User: A histidine in one loop of the target lies right beside the binder's second helix. What are the two proteins?

Model: The target is 6-carboxy-5,6,7,8-tetrahydropterin synthase from Alphaproteobacteria, and its partner is a 70-residue helical minibinder. All structures and binding outcomes here come from computer prediction, not from lab measurement.

User: Here is the target: MLIYKDFTFDSAHVLEGYDKTHPYGRVHGHSFRARVWIKGNPESKNSMITDLGFIDKECENVKVLLDHNTLNNVDGLTNPTLEGLCIFIWKKLIIKFSDLNKIEVHRDQSGEGCIYHGPEKN

And the starting binder: MSLLERLYDAYVDALPYDPHFAGVYLTLARKEAERIGRRARGRRLSRRERRHLRRMRRLWRAAGLPPPRR

Predicted structure:
Amino acid sequence: MLIYKDFTFDSAHVLEGYDKTHPYGRVHGHSFRARVWIKGNPESKNSMITDLGFIDKECENVKVLLDHNTLNNVDGLTNPTLEGLCIFIWKKLIIKFSDLNKIEVHRDQSGEGCIYHGPEKN
Amino acid sequence: MSLLERLYDAYVDALPYDPHFAGVYLTLARKEAERIGRRARGRRLSRRERRHLRRMRRLWRAAGLPPPRR
């Protein structure tokens, strides 16, 4: 069984290596939608997996780091790309939800998104 | 051009067409001005830094908004 929670954030970034007169040197602002998937285990006694209030709180804690922020200034965000955002959100949430299944990040206005299933097992 | 100047320019450019995101850019500009102020706290500002902050405060006042706090 999979449970999901959505949250949105409005953020911007600047591409490095371009001066202000270059079109790529402008600030790039986007509205993003994240979807966090958590796997439920019907045999589990862990009520935190089904606790929507806890899920909501932890998603809000991540949202505060991204929403109305310049992504270039966010510690731990290596690249301000859809892929980078997925990895960032995963790293913040995996320590709270051991059954974290996948992260999605979308730019709905452009119809683009990324789905991240966590790190490869080795 | 500094990140603060780029953010303010983004605000001005967005204002007629996307008031919501113009508000986002303005919030980002305020946060960046405060970040610059925190880094500068207790140290002597360069001539370039002082000129930049004066310009930004004039732009904030022209927009009818309170200047960022130091």
């Amino acid at each position: 069984m999979l449970i999901y929670k959505d949250f949105t954030f409005d953020s911007a970034h600047v591409l490095e290596g371009y001066d202000k007169t270059h079109p790529y040197g402008r600030v790039h602002g986007h509205s993003f939608r994240a979807r966090v998937w958590i796997k439920g285990n019907p045999e589990s006694k862990n009520s935190m997996i089904t606790d929507l209030g806890f899920i909501d709180k932890e998603c809000e804690n991540v949202k505060v780091l991204l929403d109305h922020n310049t992504l270039n200034n966010v510690d731990g965000l290596t690249n301000p790309t859809l892929e980078g955002l997925c990895i960032f959100i995963w790293k913040k949430l995996i320590i709270k939800f051991s059954d974290l299944n996948k992260i999605e990040v979308h730019r709905d206005q452009s119809g683009e998104g990324c789905i991240y299933h966590g790190p490869e097992k080795n | 051009m500094s990140l603060l100047e780029r953010l303010y320019d983004a605000y001005v450019d967005a204002l007629p067409y996307d008031p919501h995101f113009a508000g986002v850019y303005l919030t980002l500009a305020r946060k960046e001005a405060e970040r610059i102020g925190r880094r500068a706290r207790g140290r002597r500002l360069s001539r370039r830094e002082r000129r930049h902050l004066r310009r930004m405060r004039r732009l904030w006042r022209a927009a009818g908004l309170p200047p960022p706090r130091r």

Each trial changes the template, meaning the best binder so far. What happens with Arg6→Gln, Leu28→Ala, Lys31→Arg and His52→Tyr?

Model: The variant is predicted to bind better and becomes the template. In helix 1, Gln6 trades arginine's contacts around target Val14 and Lys20 for Arg26 and Val27. In helix 2, Ala28 makes a backbone hydrogen bond with that loop histidine, target His68, perhaps because a small side chain allows a closer approach. Arg31 donates hydrogen bonds to the backbone of target Val64 and Asp67, where lysine bonded to His68 and Asn69. Tyr52, in helix 3, makes no lasting contact. No single change can take the credit.

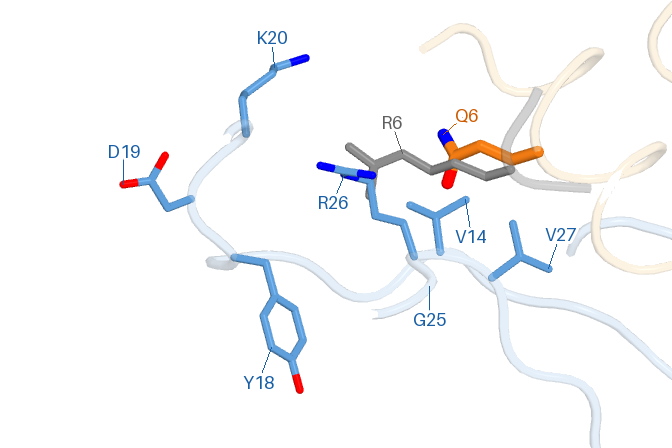
Arg6→Gln near target Val14, Lys20, Arg26 and Val27, with the old side chain gray, the new one orange and target residues blue. Throughout, dashed lines are the polar contacts of just the one model drawn; the text goes by what most predictions agree on, which may be fewer bonds.

User: What about Glu32→Asp and Glu49→Thr?

Model: Predicted binding is stronger, and both are carried forward. Asp32, in helix 2, keeps the hydrogen bond to target Asn73 with a shorter side chain, which may cost less to hold still. Position 49, in helix 3, stays out of contact. Elsewhere, binder Gln6 bonds to the backbone of target Val27, and binder Tyr25 gains contact with His28.

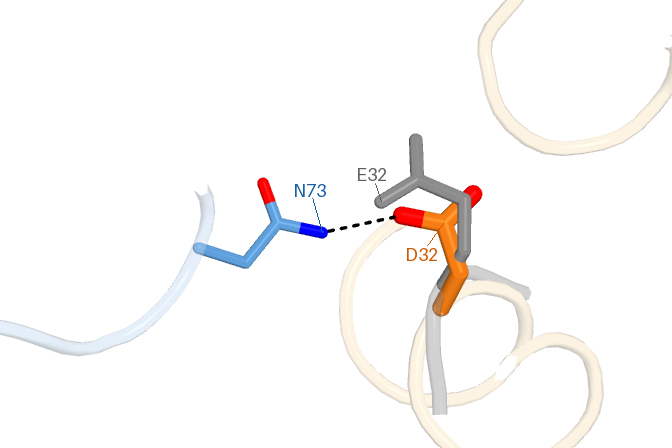
Glu32→Asp beside target Asn73.

User: And Leu3→Met with Thr27→Tyr?

Model: The ranking is about level, so the template stays. Met3, in helix 1, keeps target Thr70 and adds Val27, while Tyr27, in helix 2, rests against His68 as threonine did. Binder Ala28 loses its backbone bond, possibly offsetting the extra packing.

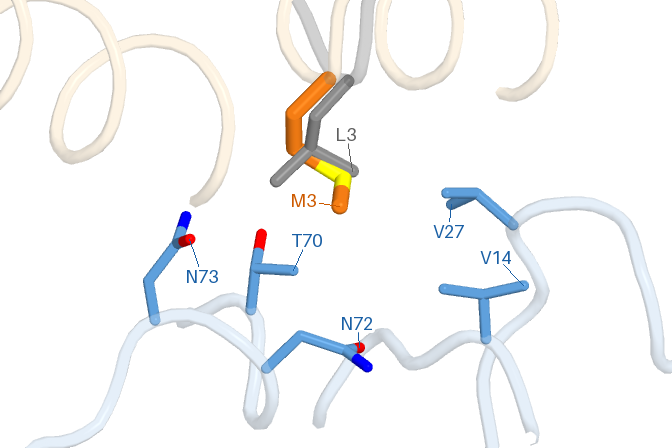
Leu3→Met near target Val27, Thr70 and Asn72.

User: How do Leu7→Phe, Ala10→Val, Phe21→Ile and Tyr25→Leu fare?

Model: They rank far worse. In helix 2, Tyr25 lies against target Ala12, His28 and Gly29 and hydrogen-bonds to the Gly29 backbone. Leucine has no hydroxyl and keeps only His28, while neighboring Ile21 loses target Asp10. In helix 1, Phe7 adds Ala12 and Val10 still only grazes Val27. Flat rings probably cover these strands better than branched side chains.

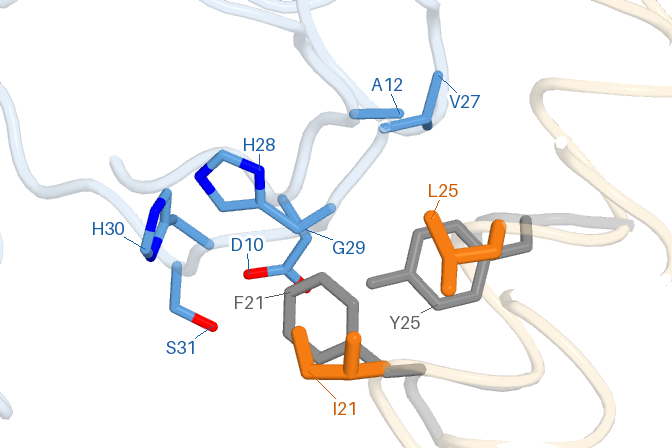
Phe21→Ile and Tyr25→Leu by target Asp10, Ala12, His28, Gly29 and His30.

User: What if Tyr25→Leu comes with just Ala10→Gln?

Model: Predicted binding is much weaker. Leu25 only brushes target Ala12. Gln10 reaches target Val27, but binder Gln6 and Leu7 lose it, and a new salt bridge from binder Asp9 to target Lys20 does not compensate. Phe21 is intact here, which points toward the missing tyrosine.

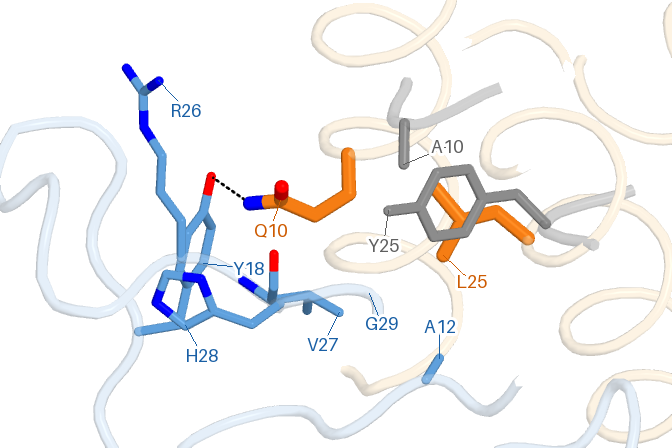
Tyr25→Leu and Ala10→Gln near target Ala12, Val27 and Gly29.

User: What do Gln6→Ile, Ala10→Gln, Phe21→Thr and Tyr25→Ser do?

Model: The predicted effect is strongly negative. The binder has no reliable placement, so new contacts cannot be read. Threonine and serine offer hydroxyls but probably cannot fill the space of two rings, and isoleucine cannot make Gln6's side-chain hydrogen bond.

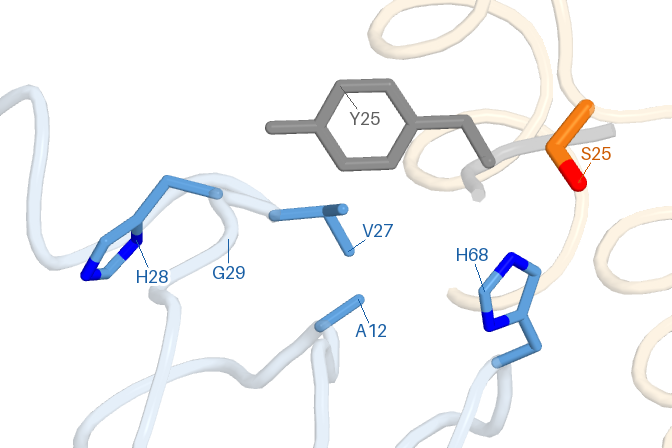
Tyr25→Ser laid onto the template's pose, near target Ala12, His28 and Gly29.

User: And Gln6→Gly, Leu7→Met, Val24→Glu and Tyr25→Phe?

Model: This variant is predicted to bind far worse, with no trustworthy pose. Phenylalanine keeps the ring but lacks the hydroxyl for target Gly29. That need not be the cause: glycine can destabilize helix 1, and Glu24 puts a negative charge where valine touched target Asp10 and His68.

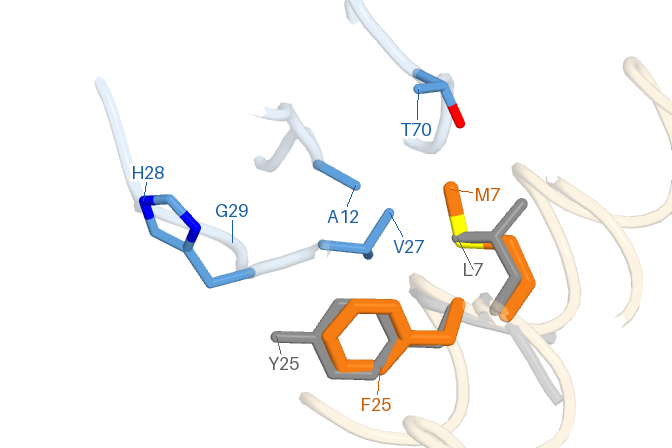
Tyr25→Phe and Leu7→Met laid onto the template's pose, near target Val27, Gly29 and Thr70.

User: How about Val24→Leu, Tyr25→Leu, Thr27→Met and Arg31→Leu, all in helix 2?

Model: They rank much worse. Leu24 adds target Ser11, and Met27 keeps His68. However, Leu25 scarcely meets the target, and Leu31 retains Asn69 without arginine's hydrogen bonds. Added hydrophobic surface seems a poor substitute for bonds to the target's backbone.

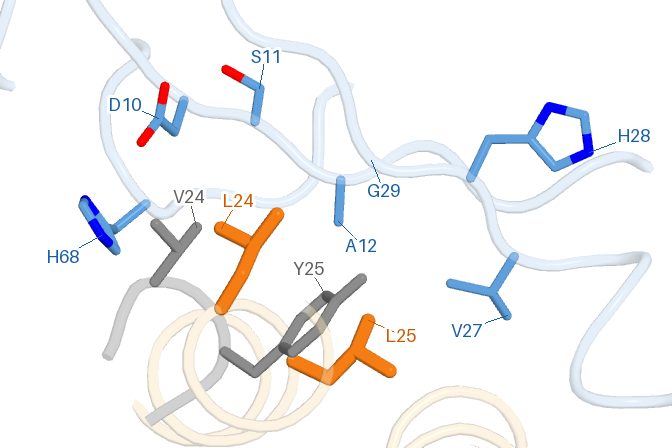
Val24→Leu and Tyr25→Leu near target Asp10, Ser11, Gly29 and His68.

User: What comes of Phe21→Ser and Tyr25→Lys?

Model: Predicted binding is far weaker, and the pose is uncertain. Both rings lay against target Gly29, whose lack of a side chain leaves the backbone exposed. Small serine and flexible, charged lysine probably cannot cover that surface.

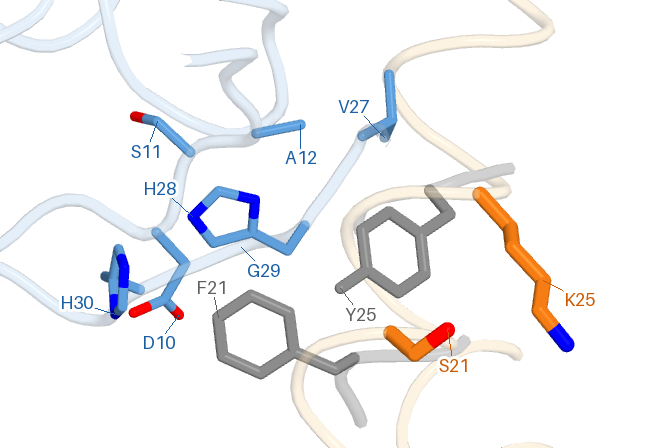
Tyr25→Lys and Phe21→Ser laid onto the template's pose, near target Asp10, Gly29 and His30.

User: And Leu7→Ile, Ala10→Met, Tyr25→Glu and Ala28→Val?

Model: The predicted effect is heavily negative, with no dependable placement. Glutamate replaces the tyrosine's ring and hydrogen-bond donor with a charge, and valine may crowd the approach to target His68. The share of the helix 1 changes, near target Val27, is unknown.

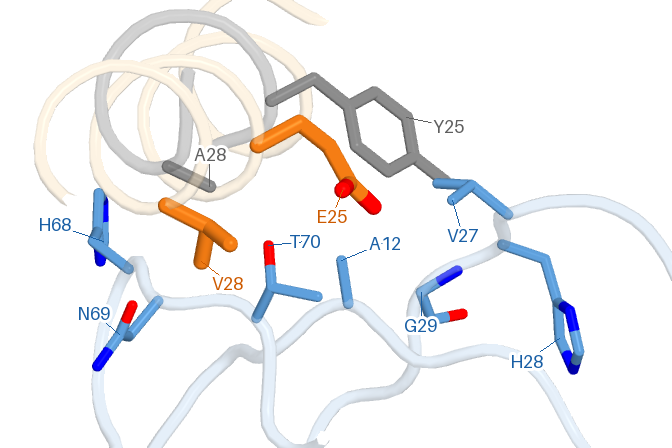
Tyr25→Glu and Ala28→Val laid onto the template's pose, near target Gly29, His68 and Asn69.

User: What about Ala10→Val, His20→Gln, Phe21→Gln and Arg35→Glu?

Model: The variant ranks far worse, and its pose is unresolved even with Tyr25 present. In the template's helix 2, His20 hydrogen-bonds to target Asp10, Phe21 covers Asp10, Gly29 and His30, and Arg35 touches Asn73. Two flexible glutamines may fail to reproduce the grip around Asp10.

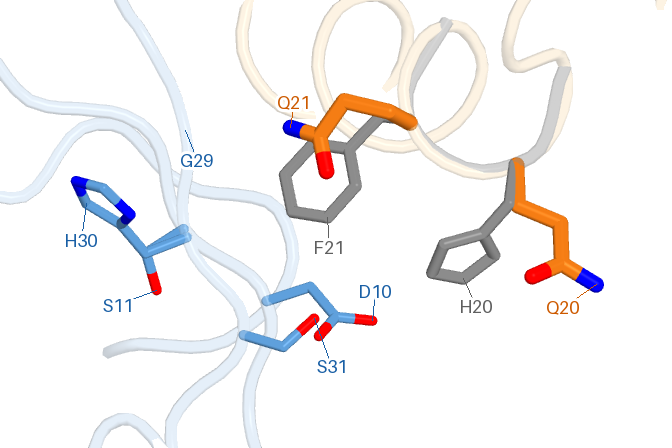
Phe21→Gln and His20→Gln laid onto the template's pose, near target Asp10, Gly29 and His30.

User: And Arg35→Glu paired with Thr27→Asp?

Model: Predicted binding is essentially unchanged, so neither is kept. Asp27 gains a hydrogen bond to target His68, while Glu35 lets go of Asn73. Arg35 thus looks dispensable, making the changes at 20 and 21 likelier causes of the previous result.

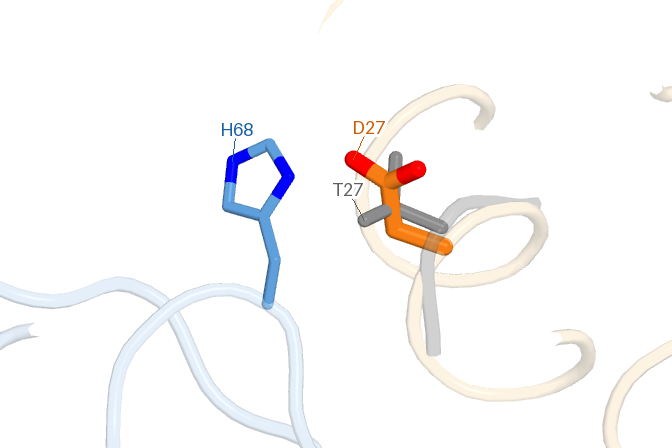
Thr27→Asp beside target His68.

User: How do Gln6→Tyr and Arg31→His compare?

Model: They rank about the same, and the template stands. Tyr6 leans on target Val14 instead of Val27. His31 gives up the Val64 and Asp67 bonds but forms others with Asn69 and the His68 backbone. This loop apparently accepts more than one arrangement of hydrogen bonds.

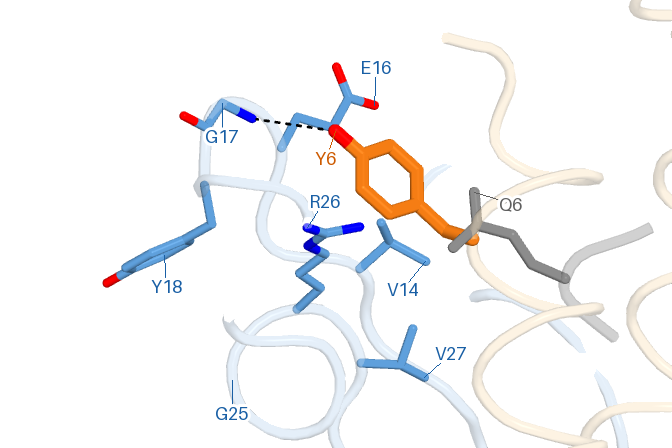
Gln6→Tyr near target Val14, Gly25 and Val27.

User: What happens with Gln6→Leu, Asp13→Glu, Thr27→Asp and Ala28→Met?

Model: The variant is predicted to bind worse. Leu6 loses the bond to target Val27, though Glu13, in helix 1, reaches target Tyr24 and Asp27 again bonds to His68. Met28 spreads onto target Ser11 and Ala12 but loses its backbone bond, and binder Tyr25 loses Ala12 and His28. The methionine may be competing with the tyrosine for room.

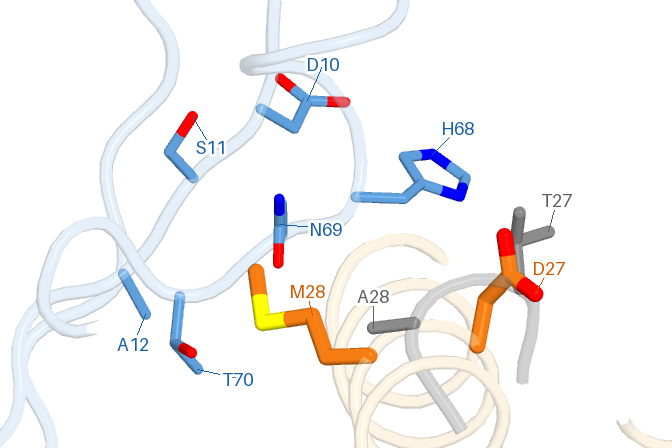
Ala28→Met and Thr27→Asp near target Ser11, Ala12, His68 and Asn69.

User: And Leu3→Arg, Val24→Ile, Tyr25→Asn and Arg31→His?

Model: Predicted binding is much weaker, with no convincing pose. His31 was tolerated earlier and Ile24 is a mild change. Suspicion falls on Asn25, probably too short to replace tyrosine at target Gly29, and on the charge at position 3, where leucine met target Thr70.

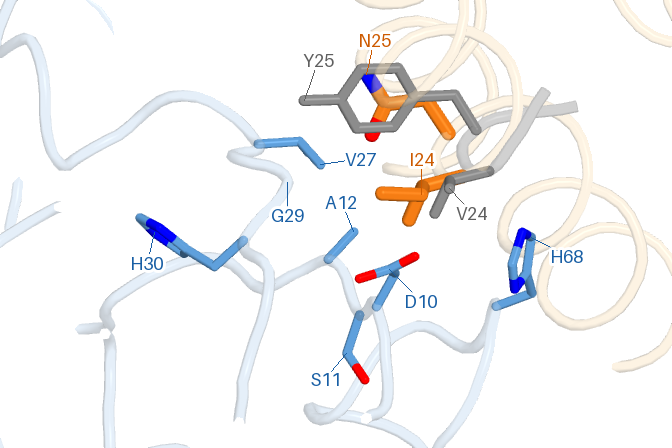
Val24→Ile and Tyr25→Asn laid onto the template's pose, near target Asp10, Gly29 and His68.

User: What about His20→Ala with Tyr25→Thr?

Model: They rank far worse. Neither smaller residue holds a contact, so the hydrogen bonds to target Asp10 and Gly29 both disappear. Binder Phe21 shifts from Asp10 toward Val27 and His28, suggesting that the original pair helps position helix 2.

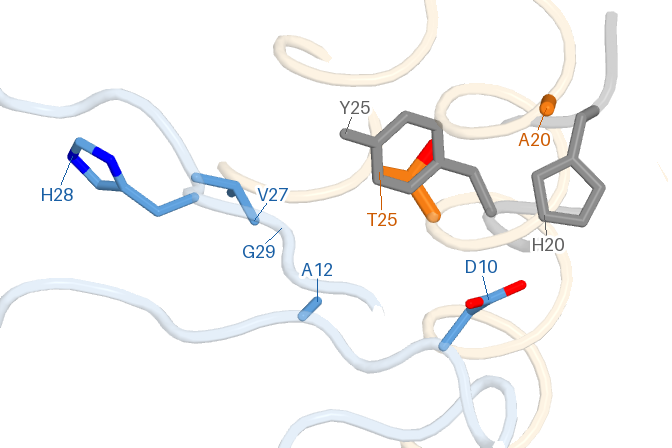
Tyr25→Thr and His20→Ala near target Asp10, Ala12 and Gly29.

User: And Pro19→Thr, Ala28→Ile, Arg31→Lys and Arg43→Glu?

Model: The predicted effect is negative. Ile28 touches target His68 and Asn69 without the backbone bond, and binder Tyr25 loses Ala12, again suggesting crowding. Lys31 bonds to the backbone of target Asp67 and His68 but misses Val64, and binder Asp32 releases Asn73. Positions 19, in helix 2, and 43, in a loop, stay clear of the target.

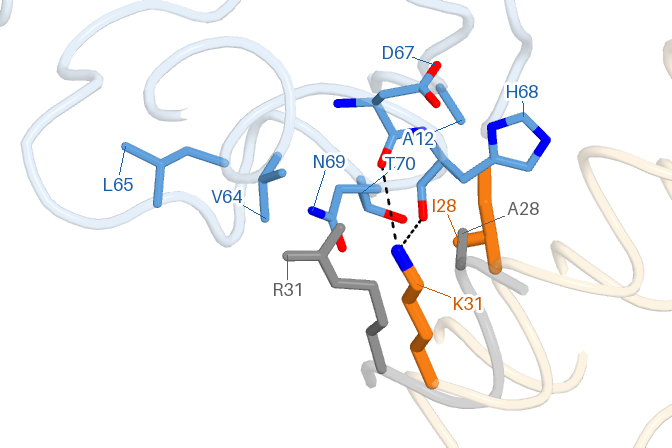
Arg31→Lys and Ala28→Ile near target Val64, Asp67, His68 and Asn69.

User: How do Leu3→Met, Leu15→Ala, Tyr17→Val and Thr27→Tyr fare together?

Model: The variant ranks better and becomes the template. Met3 extends from target Thr70 to Val27 and Asn72, and Tyr27 lies against His68. Binder Val24 gains target Ser11, while Gln6 loses its hydrogen bond. Met3 and Tyr27 alone were neutral, so Ala15, in helix 1, or Val17, in the following loop, seems to matter. Neither has a steady target contact, so how they help is unexplained.

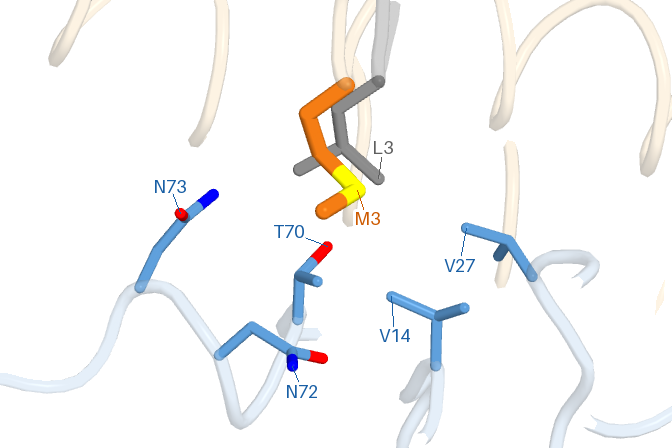
Leu3→Met near target Val27, Thr70, Asn72 and Asn73.

User: And Met1→Asp, Met3→Ser, Arg31→Glu and Asp32→Gln?

Model: This variant is predicted to bind far worse. Asp1, at the binder's tip, loses a faint contact with target Lys20, and Ser3 abandons Val27, Thr70 and Asn72. Gln32 still bonds to Asn73. Glu31 only skims the target loop, probably because a carboxylate cannot donate hydrogen bonds to backbone carbonyls and sits poorly near target Asp67.

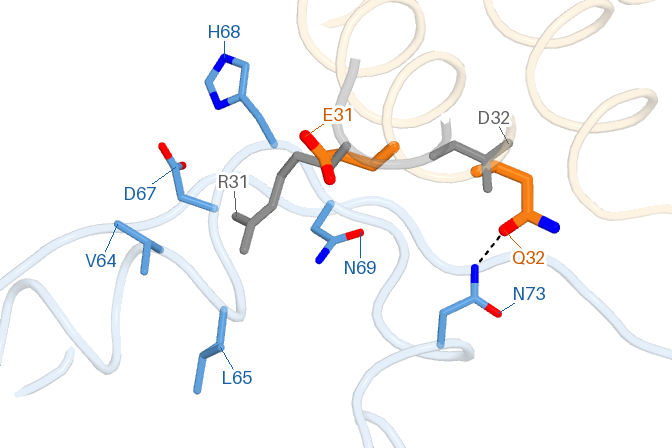
Arg31→Glu and Asp32→Gln near target Val64, Asp67, Asn69 and Asn73.

User: Which design comes out best overall?

Model: It is the one carrying Leu3→Met, Arg6→Gln, Leu15→Ala, Tyr17→Val, Thr27→Tyr, Leu28→Ala, Lys31→Arg, Glu32→Asp, Glu49→Thr and His52→Tyr. It ranks far better than the start, and its interface is predicted with confidence.

Its sequence is: MSMLEQLYDAYVDAAPVDPHFAGVYLYAARRDAERIGRRARGRRLSRRTRRYLRRMRRLWRAAGLPPPRR

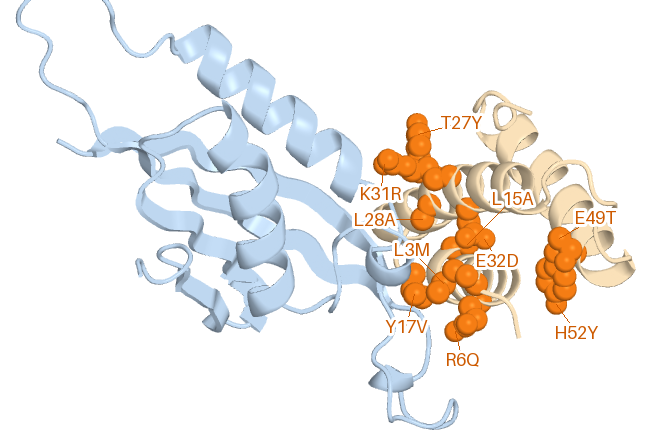
The final complex, with the target pale blue, the binder pale orange and side chains that differ from the start as orange spheres.

User: So what does this target want from a binder?

Model: The predictions favor a helix 2 that lays Phe21 and Tyr25 over the strand around target Gly29, with the tyrosine bonded to its backbone. Every variant replacing either ring ranks far worse, although neither is ever changed alone. Beside them, they favor His20 bonded to target Asp10 and a compact hydrophobic residue at 24.

Along the target's His68 loop, they favor small alanine at binder position 28, a hydrogen-bond donor such as arginine or histidine at 31, and a polar residue at 32 for Asn73. In helix 1, methionine or leucine at 3 suits target Thr70. Binder positions 6, 27 and 35 appear more forgiving.

The predictions argue against losing either ring, adding bulk at 28, placing an acid at 24 or 31, and trading hydrogen bonds to the target's backbone for extra hydrophobic packing.